User: The target is a DUF3224 domain-containing protein from the Terrabacteria group.

Target sequence: MTGATVQKTTGSFQVTSMEEDTYQPLDGGGKLTRARGDQRFSGDVQGDGHVEWLMCYRPDGSAKFVGHQLMRCSIDGRSGTFVIEANGEFDGGASEGAWQIVPGSGTGDLIGIQGEGGFEARSGPNASYHLDVAFG

Starting binder: VNRVKVDLEDEEAVLDILRRYRRARDDGDDDVDDDDDDDDADLFASGFLLFFLYAALERFRRRRR

Backbone model:
């Protein structure tokens, strides 16, 4: 981001599928899992996402997670794909995370996309997000 | 290793998983008679999945016809 105009995007997404498998139980009641899911994005980002996350559950059921999210979407009339690196927390009743666009991952009309953002999922049917983008 | 997979746009699938989750919590969390539950423990401990199941249920309720 070299001082180019930042486009601030906001909107919501819903998770449309989820698969989770435990690959390592932990002593004390925690566990490590792989979570895979699909998302449908609305608002300033329109399209689909697919996540591949590694979850570290504590014994109380809260978790930290990291992973990648493949976006196939349109932003301000530009269509293509890009990858987000995500990290976040699940506290048992809400989830939030930070997003960093992987430099060089953009394709199509999204070539050169850079930026960062995040999401919050609280009670309710959808998660909300913000993603600040620039094109290099 | 147990795997849980759900189509969150399929209301019957969501309701089925929620019924199984609720039964397992009611029976197993305080009950010592159910010692075969190791395979089901992943479903019980996956509050992240439960969170999105309830989000999906709320979406179904808001899609009035």
């Amino acid at each position: 981001m070299t001082g180019a105009t930042v486009q601030k995007t906001t909107g919501s997404f819903q998770v449309t599928s989820m698969e989770e498998d435990t690959y390592q139980p932990l002593d004390g009641g925690g566990k490590l899992t792989r979570a895979r899911g699909d998302q449908r994005f609305s608002g300033d980002v329109q399209g689909d996402g697919h996540v591949e996350w590694l979850m570290c559950y504590r014994p109380d059921g809260s978790a930290k997670f990291v992973g990648h999210q493949l976006m196939r979407c349109s932003i301000d009339g530009r269509s293509g794909t890009f990858v987000i690196e995500a990290n976040g927390e699940f506290d048992g009743g809400a989830s939030e995370g930070a997003w960093q666009i992987v430099p060089g991952s953009g394709t199509g009309d999204l070539i050169g996309i850079q930026g960062e953002g995040g999401f919050e999922a609280r009670s309710g049917p959808n998660a909300s997000y913000h993603l600040d983008v620039a094109f290099g | 290793v147990n795997r849980v997979k759900v189509d969150l746009e399929d209301e019957e699938a969501v309701l089925d998983i929620l019924r199984r989750y609720r039964r397992a919590r009611d029976d197993g969390d305080d009950d010592v008679d159910d010692d075969d539950d190791d395979d089901d423990a992943d479903l019980f401990a996956s509050g992240f999945l439960l969170f999105f199941l309830y989000a999906a249920l709320e979406r179904f309720r808001r899609r009035r016809r």

Expert: All structures and binding effects here are computed, not measured.

User: The first trial is Leu8Ser+Phe48Ile+Phe51Tyr. Binder Leu8 lies along target Val15 to Ser17, Phe48 against Trp53, Met55, Tyr57 and Phe90, and Phe51 against Phe90, Gly93 and their neighbours. What happens?

Expert: Predicted binding is weaker, and the binder cannot be placed reliably. Disturbing three hydrophobic contacts together may cost too much.

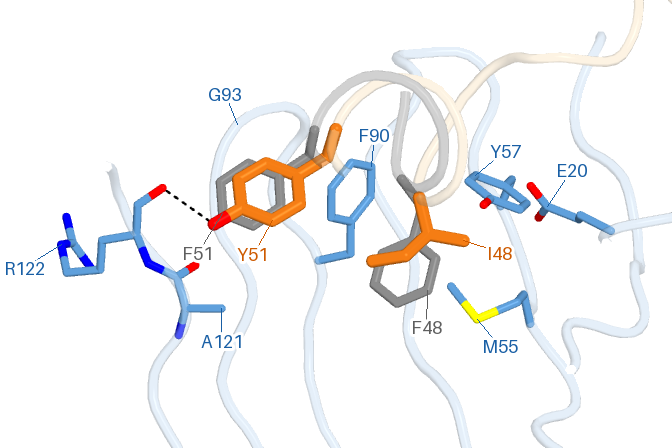
Phe48Ile+Phe51Tyr near target Met55, Tyr57 and Phe90, with old side chains gray, new ones orange and target residues blue. In every panel, a dashed line is a polar contact in that particular model; only those that persist from model to model count as bonds in the text.

User: What about Asn2Arg+Glu9His? Asn2 makes a backbone hydrogen bond with target Thr22, and Glu9 a salt bridge with target Arg40.

Expert: This is expected to hurt, and the pose becomes uncertain. Histidine lacks the negative charge that suits Arg40, though either change could be responsible.

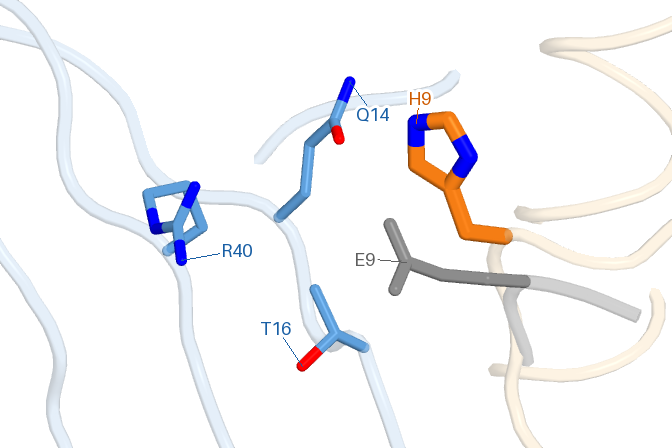
Glu9His near target Thr16 and Arg40.

User: And Phe48Leu+Glu58Gln? Phe48 occupies the target's hydrophobic patch around Trp53, and Glu58 touches target Pro125.

Expert: Predicted binding is essentially unchanged, so the starting design remains the current lead. Leu48 meets target Met18, Trp53, Met55 and Phe90, suggesting that an aromatic ring is optional. Gln58 touches target Gly124 and Pro125, while binder Val4 loses a backbone bond.

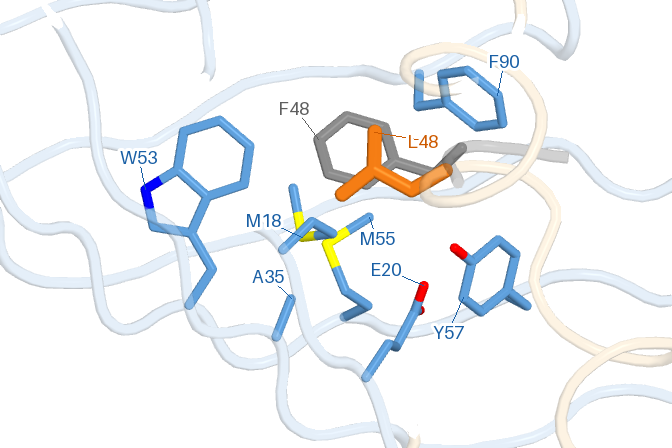
Phe48Leu near target Met18, Trp53, Met55 and Phe90.

User: Next is Asp40Gly+Gly47Pro+Phe51Pro. Asp40 has no lasting contact, Gly47 grazes target Phe90, and Phe51 covers Phe90, Gly93, Ala94, Ala121 and Arg122.

Expert: The modelled interface improves, making this the current lead. Pro47 meets target Tyr57, Pro51 keeps only Gly93, and Gly40 makes no steady contact. Binder Ala45 and Leu49 gain target Lys31 and Glu20, respectively. The prolines may reseat the start of the third helix, but no change is isolated.

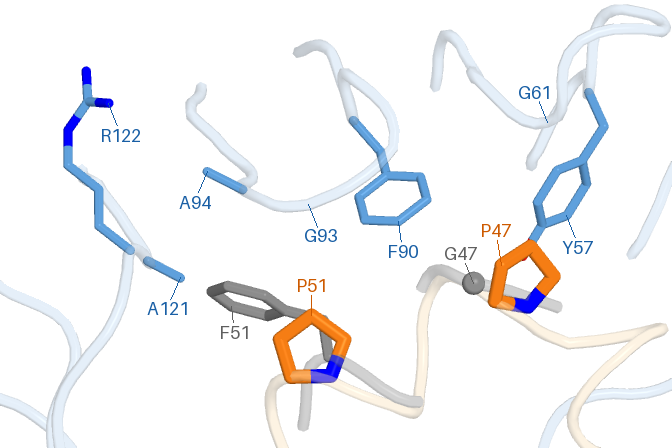
Gly47Pro+Phe51Pro near target Tyr57, Phe90 and Gly93.

User: How does Val6Leu+Ser46Tyr fare? Val6, in the binder's strand, pairs with the backbone of target Met18, and loop residue Ser46 hydrogen-bonds to target Glu20.

Expert: Predicted affinity is much higher, and both changes enter the current lead. Leu6 keeps the pairing. Tyr46 lies against target Glu20, Asp21, Lys31 and Thr33 and hydrogen-bonds to Thr22, whose bond with binder Asn2 disappears. A broad ring with a hydroxyl plausibly suits this polar surface, reaching where serine cannot.

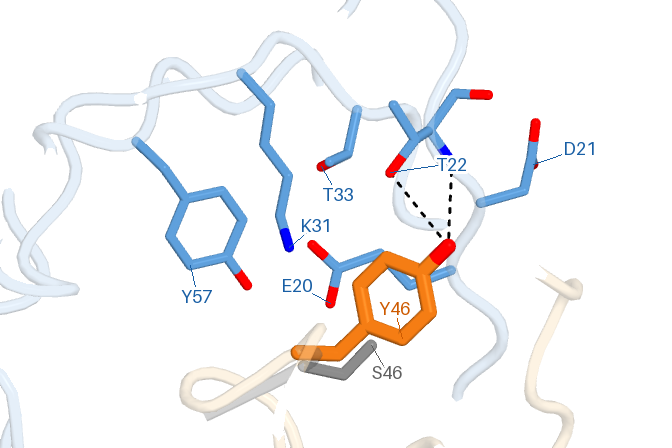
Ser46Tyr near target Glu20, Thr22, Lys31 and Thr33.

User: What of Glu9Asp+Arg62Ala? Glu9 contacts target Thr16 and Arg40, and Arg62 touches target Pro125.

Expert: Predicted affinity holds about level, and neither is adopted. The shorter Asp9 still forms the salt bridge. Ala62 loses Pro125, so that contact seems dispensable.

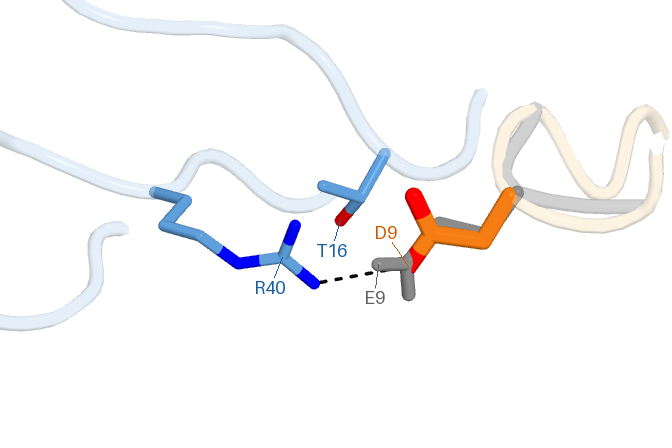
Glu9Asp near target Thr16 and Arg40.

User: Then Leu6Val+Glu9Asp+Tyr21Arg? Leu6 pairs with target Met18, Glu9 bridges to target Arg40, and Tyr21, in the first helix, is off the interface.

Expert: Predicted binding is reduced. The contacts persist and don't explain why. Since Asp9 was just tolerated, Val6 or Arg21 is likelier at fault.

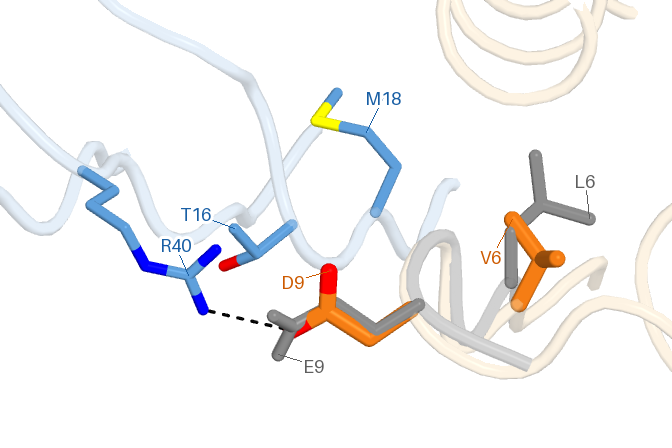
Leu6Val+Glu9Asp near target Thr16, Met18 and Arg40.

User: Consider Glu12Asp+Tyr46Ser+Arg62Ala. Glu12 has no steady partner, Tyr46 spans target Thr22, Lys31 and Thr33, and Arg62 touches target Pro125.

Expert: The modelled interface deteriorates sharply. Ser46 offers only a hydrogen bond to target Glu20, and binder Pro47 loses target Gly61 and Phe90. With Ala62 tolerated earlier, the missing tyrosine is the main suspect.

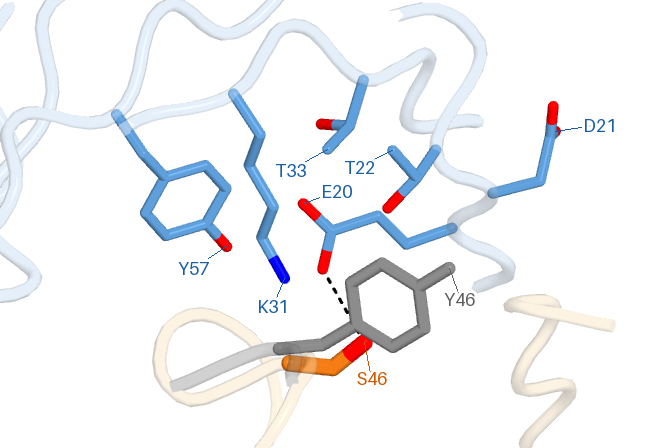
Tyr46Ser near target Glu20, Thr22 and Lys31.

User: What follows from Leu43Ala+Phe52Leu? Leu43 is off the interface, while Phe52 rests on target Val15 and Met18.

Expert: Predicted binding is far weaker, with no dependable placement. Leucine may cover that hydrophobic pair poorly, or Ala43 may loosen the binder's own fold.

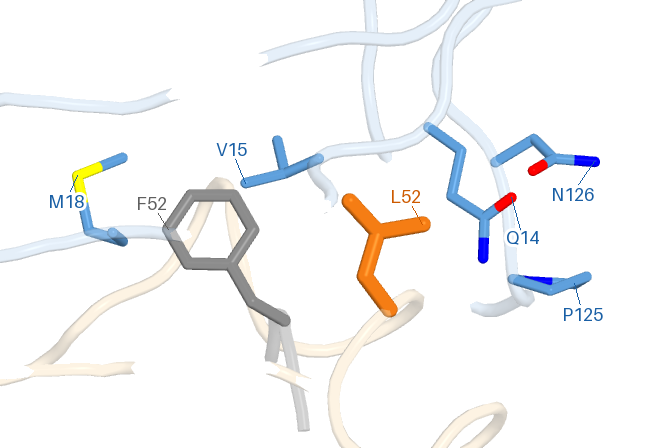
Phe52Leu near target Val15 and Met18.

User: And Leu8Pro+Phe48Asp+Glu58Arg? Leu8 has a backbone bond to target Thr16, Phe48 fills the target's hydrophobic patch, and Glu58 touches target Pro125.

Expert: These are expected to hurt badly, and no convincing pose emerges. Proline cannot donate a backbone hydrogen bond, and aspartate would put charge among nonpolar groups. Either could contribute.

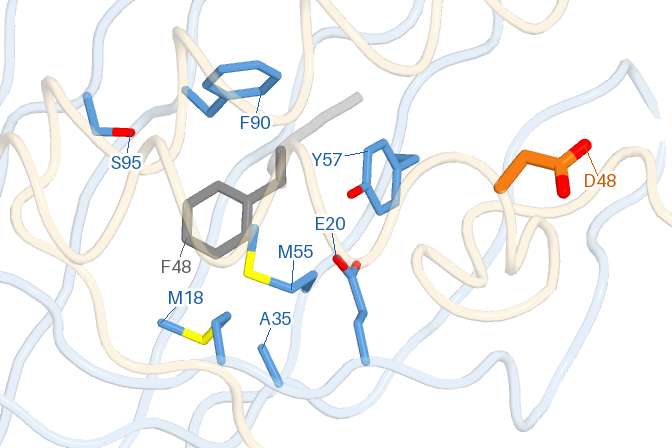
Phe48Asp, overlaid on the earlier design's pose, near target Met55, Tyr57 and Phe90.

User: How about Leu15Arg+Tyr46Ser? Leu15 has no lasting target contact, and Tyr46 hydrogen-bonds to target Thr22.

Expert: Predicted affinity is much lower. Arg15 stays off the interface, and Ser46 reaches only target Glu20. Binder Asn2 regains its bond to Thr22, apparently a poor substitute for tyrosine.

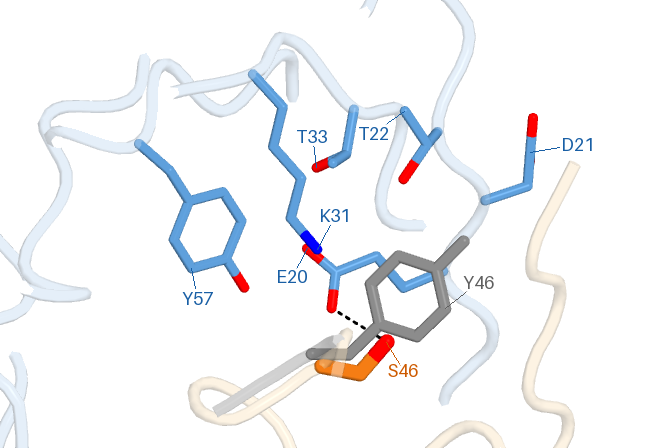
Tyr46Ser near target Glu20, Thr22 and Thr33.

User: Now Tyr46Ser+Pro51Ala+Arg62Leu? Tyr46 covers the target's polar patch around Thr22, Pro51 touches target Gly93, and Arg62 meets Pro125.

Expert: Predicted binding is greatly reduced. Leu62 keeps Pro125, but Ser46 holds only target Glu20 and Ala51 merely brushes Phe90 and Gly93. Binder Pro47 loses target Tyr57 and Gly61, so the helix may have shifted.

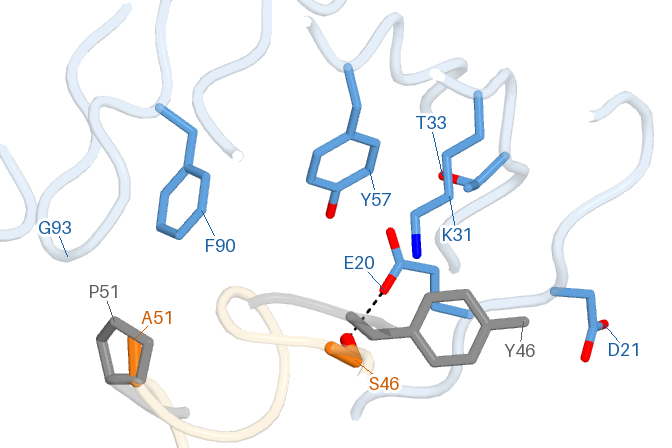
Tyr46Ser+Pro51Ala near target Glu20, Lys31, Phe90 and Gly93.

User: What does Val4Thr+Glu9Tyr+Leu49Ala do? Val4 pairs with target Glu20, Glu9 bridges to Arg40, and Leu49 lies against Met18 and Glu20.

Expert: The modelled interface deteriorates severely, leaving the binder's position unresolved. Tyrosine cannot keep the salt bridge and alanine offers less hydrophobic surface, though the effects cannot be separated.

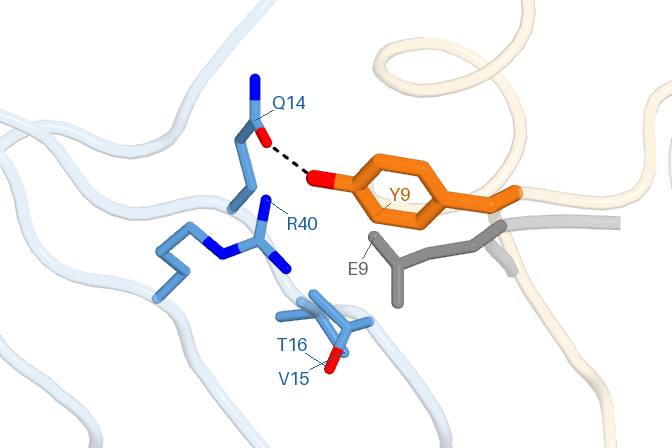
Glu9Tyr near target Thr16 and Arg40.

User: And Pro47Asn+Phe48Tyr? Pro47 sits against target Tyr57, Gly61 and Phe90, and Phe48 against Trp53, Met55, Tyr57 and Phe90.

Expert: Much weaker binding is predicted, without a trustworthy pose. Both changes add polar groups, which this largely nonpolar surface probably accommodates poorly.

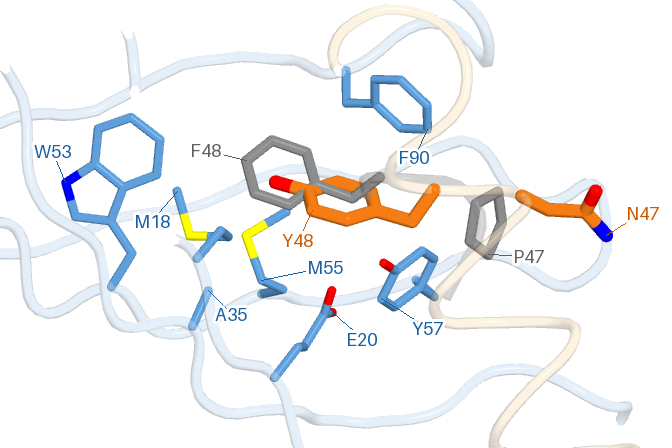
Pro47Asn+Phe48Tyr, overlaid on the earlier design's pose, near target Trp53, Tyr57 and Phe90.

User: What about Leu6Met+Leu8Thr+Pro47Tyr? The leucines make backbone bonds to target Met18 and Thr16, and Pro47 nestles by target Tyr57 and Phe90.

Expert: Predicted affinity is far lower, and the arrangement is uncertain. Tyrosine may crowd the proline's site, or Thr8 may cover target Val15 less well.

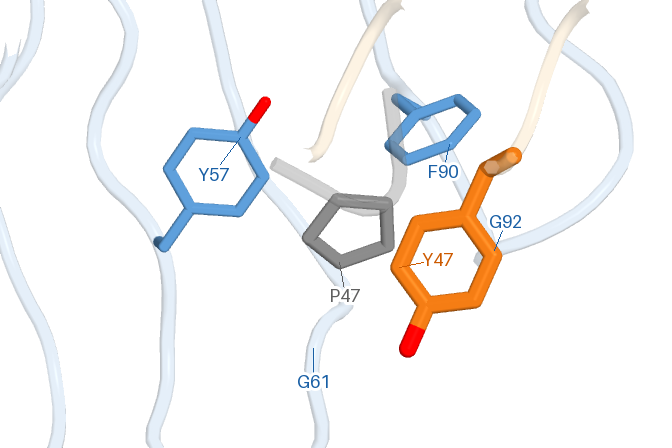
Pro47Tyr near target Tyr57, Gly61 and Phe90.

User: Take Glu9Asp+Tyr46Ser. Glu9 bridges to target Arg40, and Tyr46 contacts target Glu20 to Thr22, Lys31 and Thr33.

Expert: The pair is expected to hurt greatly, and no pose is secure. Asp9 was tolerated with Tyr46 present, which again implicates serine.

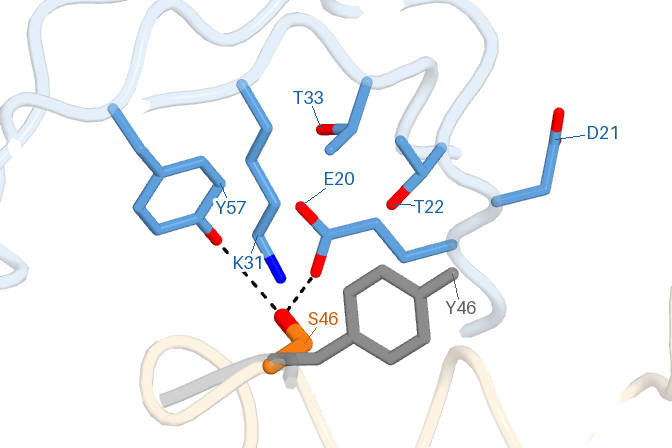
Tyr46Ser near target Asp21, Thr22 and Lys31.

User: And Arg3Ser+Tyr46Ser? Arg3 touches target Asp21 and forms a salt bridge with Glu19, near the like-charged Arg36. Tyr46 bonds to target Thr22.

Expert: Predicted binding is strongly reduced. Ser3 retains only Asp21, and Ser46 only Glu20. Either loss could matter, though serine at 46 keeps accompanying large drops.

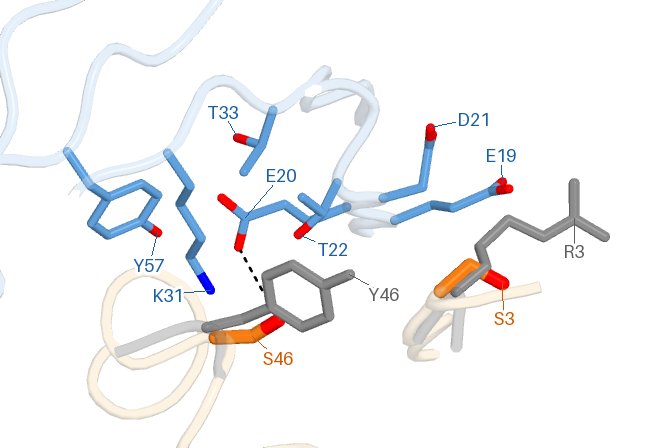
Arg3Ser+Tyr46Ser near target Glu19, Glu20, Asp21 and Thr22.

User: What happens with Val1Ser+Arg3Ser? Val1 has no steady contact, and Arg3 meets target Glu19 and Asp21.

Expert: Predicted binding is about the same, so the current lead stays. Ser3 again touches only Asp21. The salt bridge seems expendable, perhaps offset by repulsion from target Arg36, which points to Tyr46Ser as the cause of the previous drop.

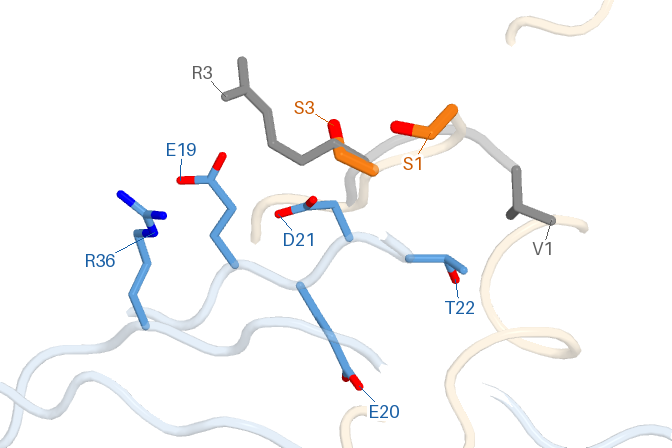
Val1Ser+Arg3Ser near target Glu19, Asp21 and Arg36.

User: Which design is best overall?

Expert: The one carrying Val6Leu+Asp40Gly+Ser46Tyr+Gly47Pro+Phe51Pro. Its predicted binding is far stronger than the starting design's, and its interface is modelled with confidence.

Final binder: VNRVKLDLEDEEAVLDILRRYRRARDDGDDDVDDDDDDDGADLFAYPFLLPFLYAALERFRRRRR

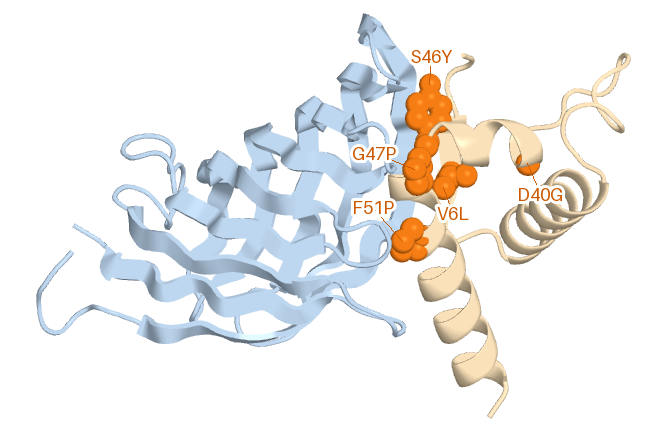
The final complex, with the target pale blue, the binder pale orange and the changed side chains as orange spheres.

User: What does this target want from a binder?

Expert: The predictions most clearly favor tyrosine at binder position 46, covering the target's polar patch and hydrogen-bonding to Thr22. Every return to serine comes with a large predicted loss.

They also favor compact proline at 47 against target Tyr57 and Phe90, and phenylalanine or leucine at 48 against Trp53 and Met55. The best design combines these with Pro51 by target Gly93, and hydrophobic Leu49 and Phe52 over target Met18. Binder Val4, Leu6 and Leu8 supply backbone bonds to target Glu20, Met18 and Thr16, while an acidic residue at 9 suits target Arg40. Binder Arg59 hydrogen-bonds to the backbone of target Val15 and Pro125 but remains untested, whereas Arg3 and Arg62 look replaceable.

The predictions argue against polar groups at 47 or 48, bulk at 47, smaller side chains at 49 or 52, replacing Leu8, and losing the charge at 9, although each warning rests on changes made in combination.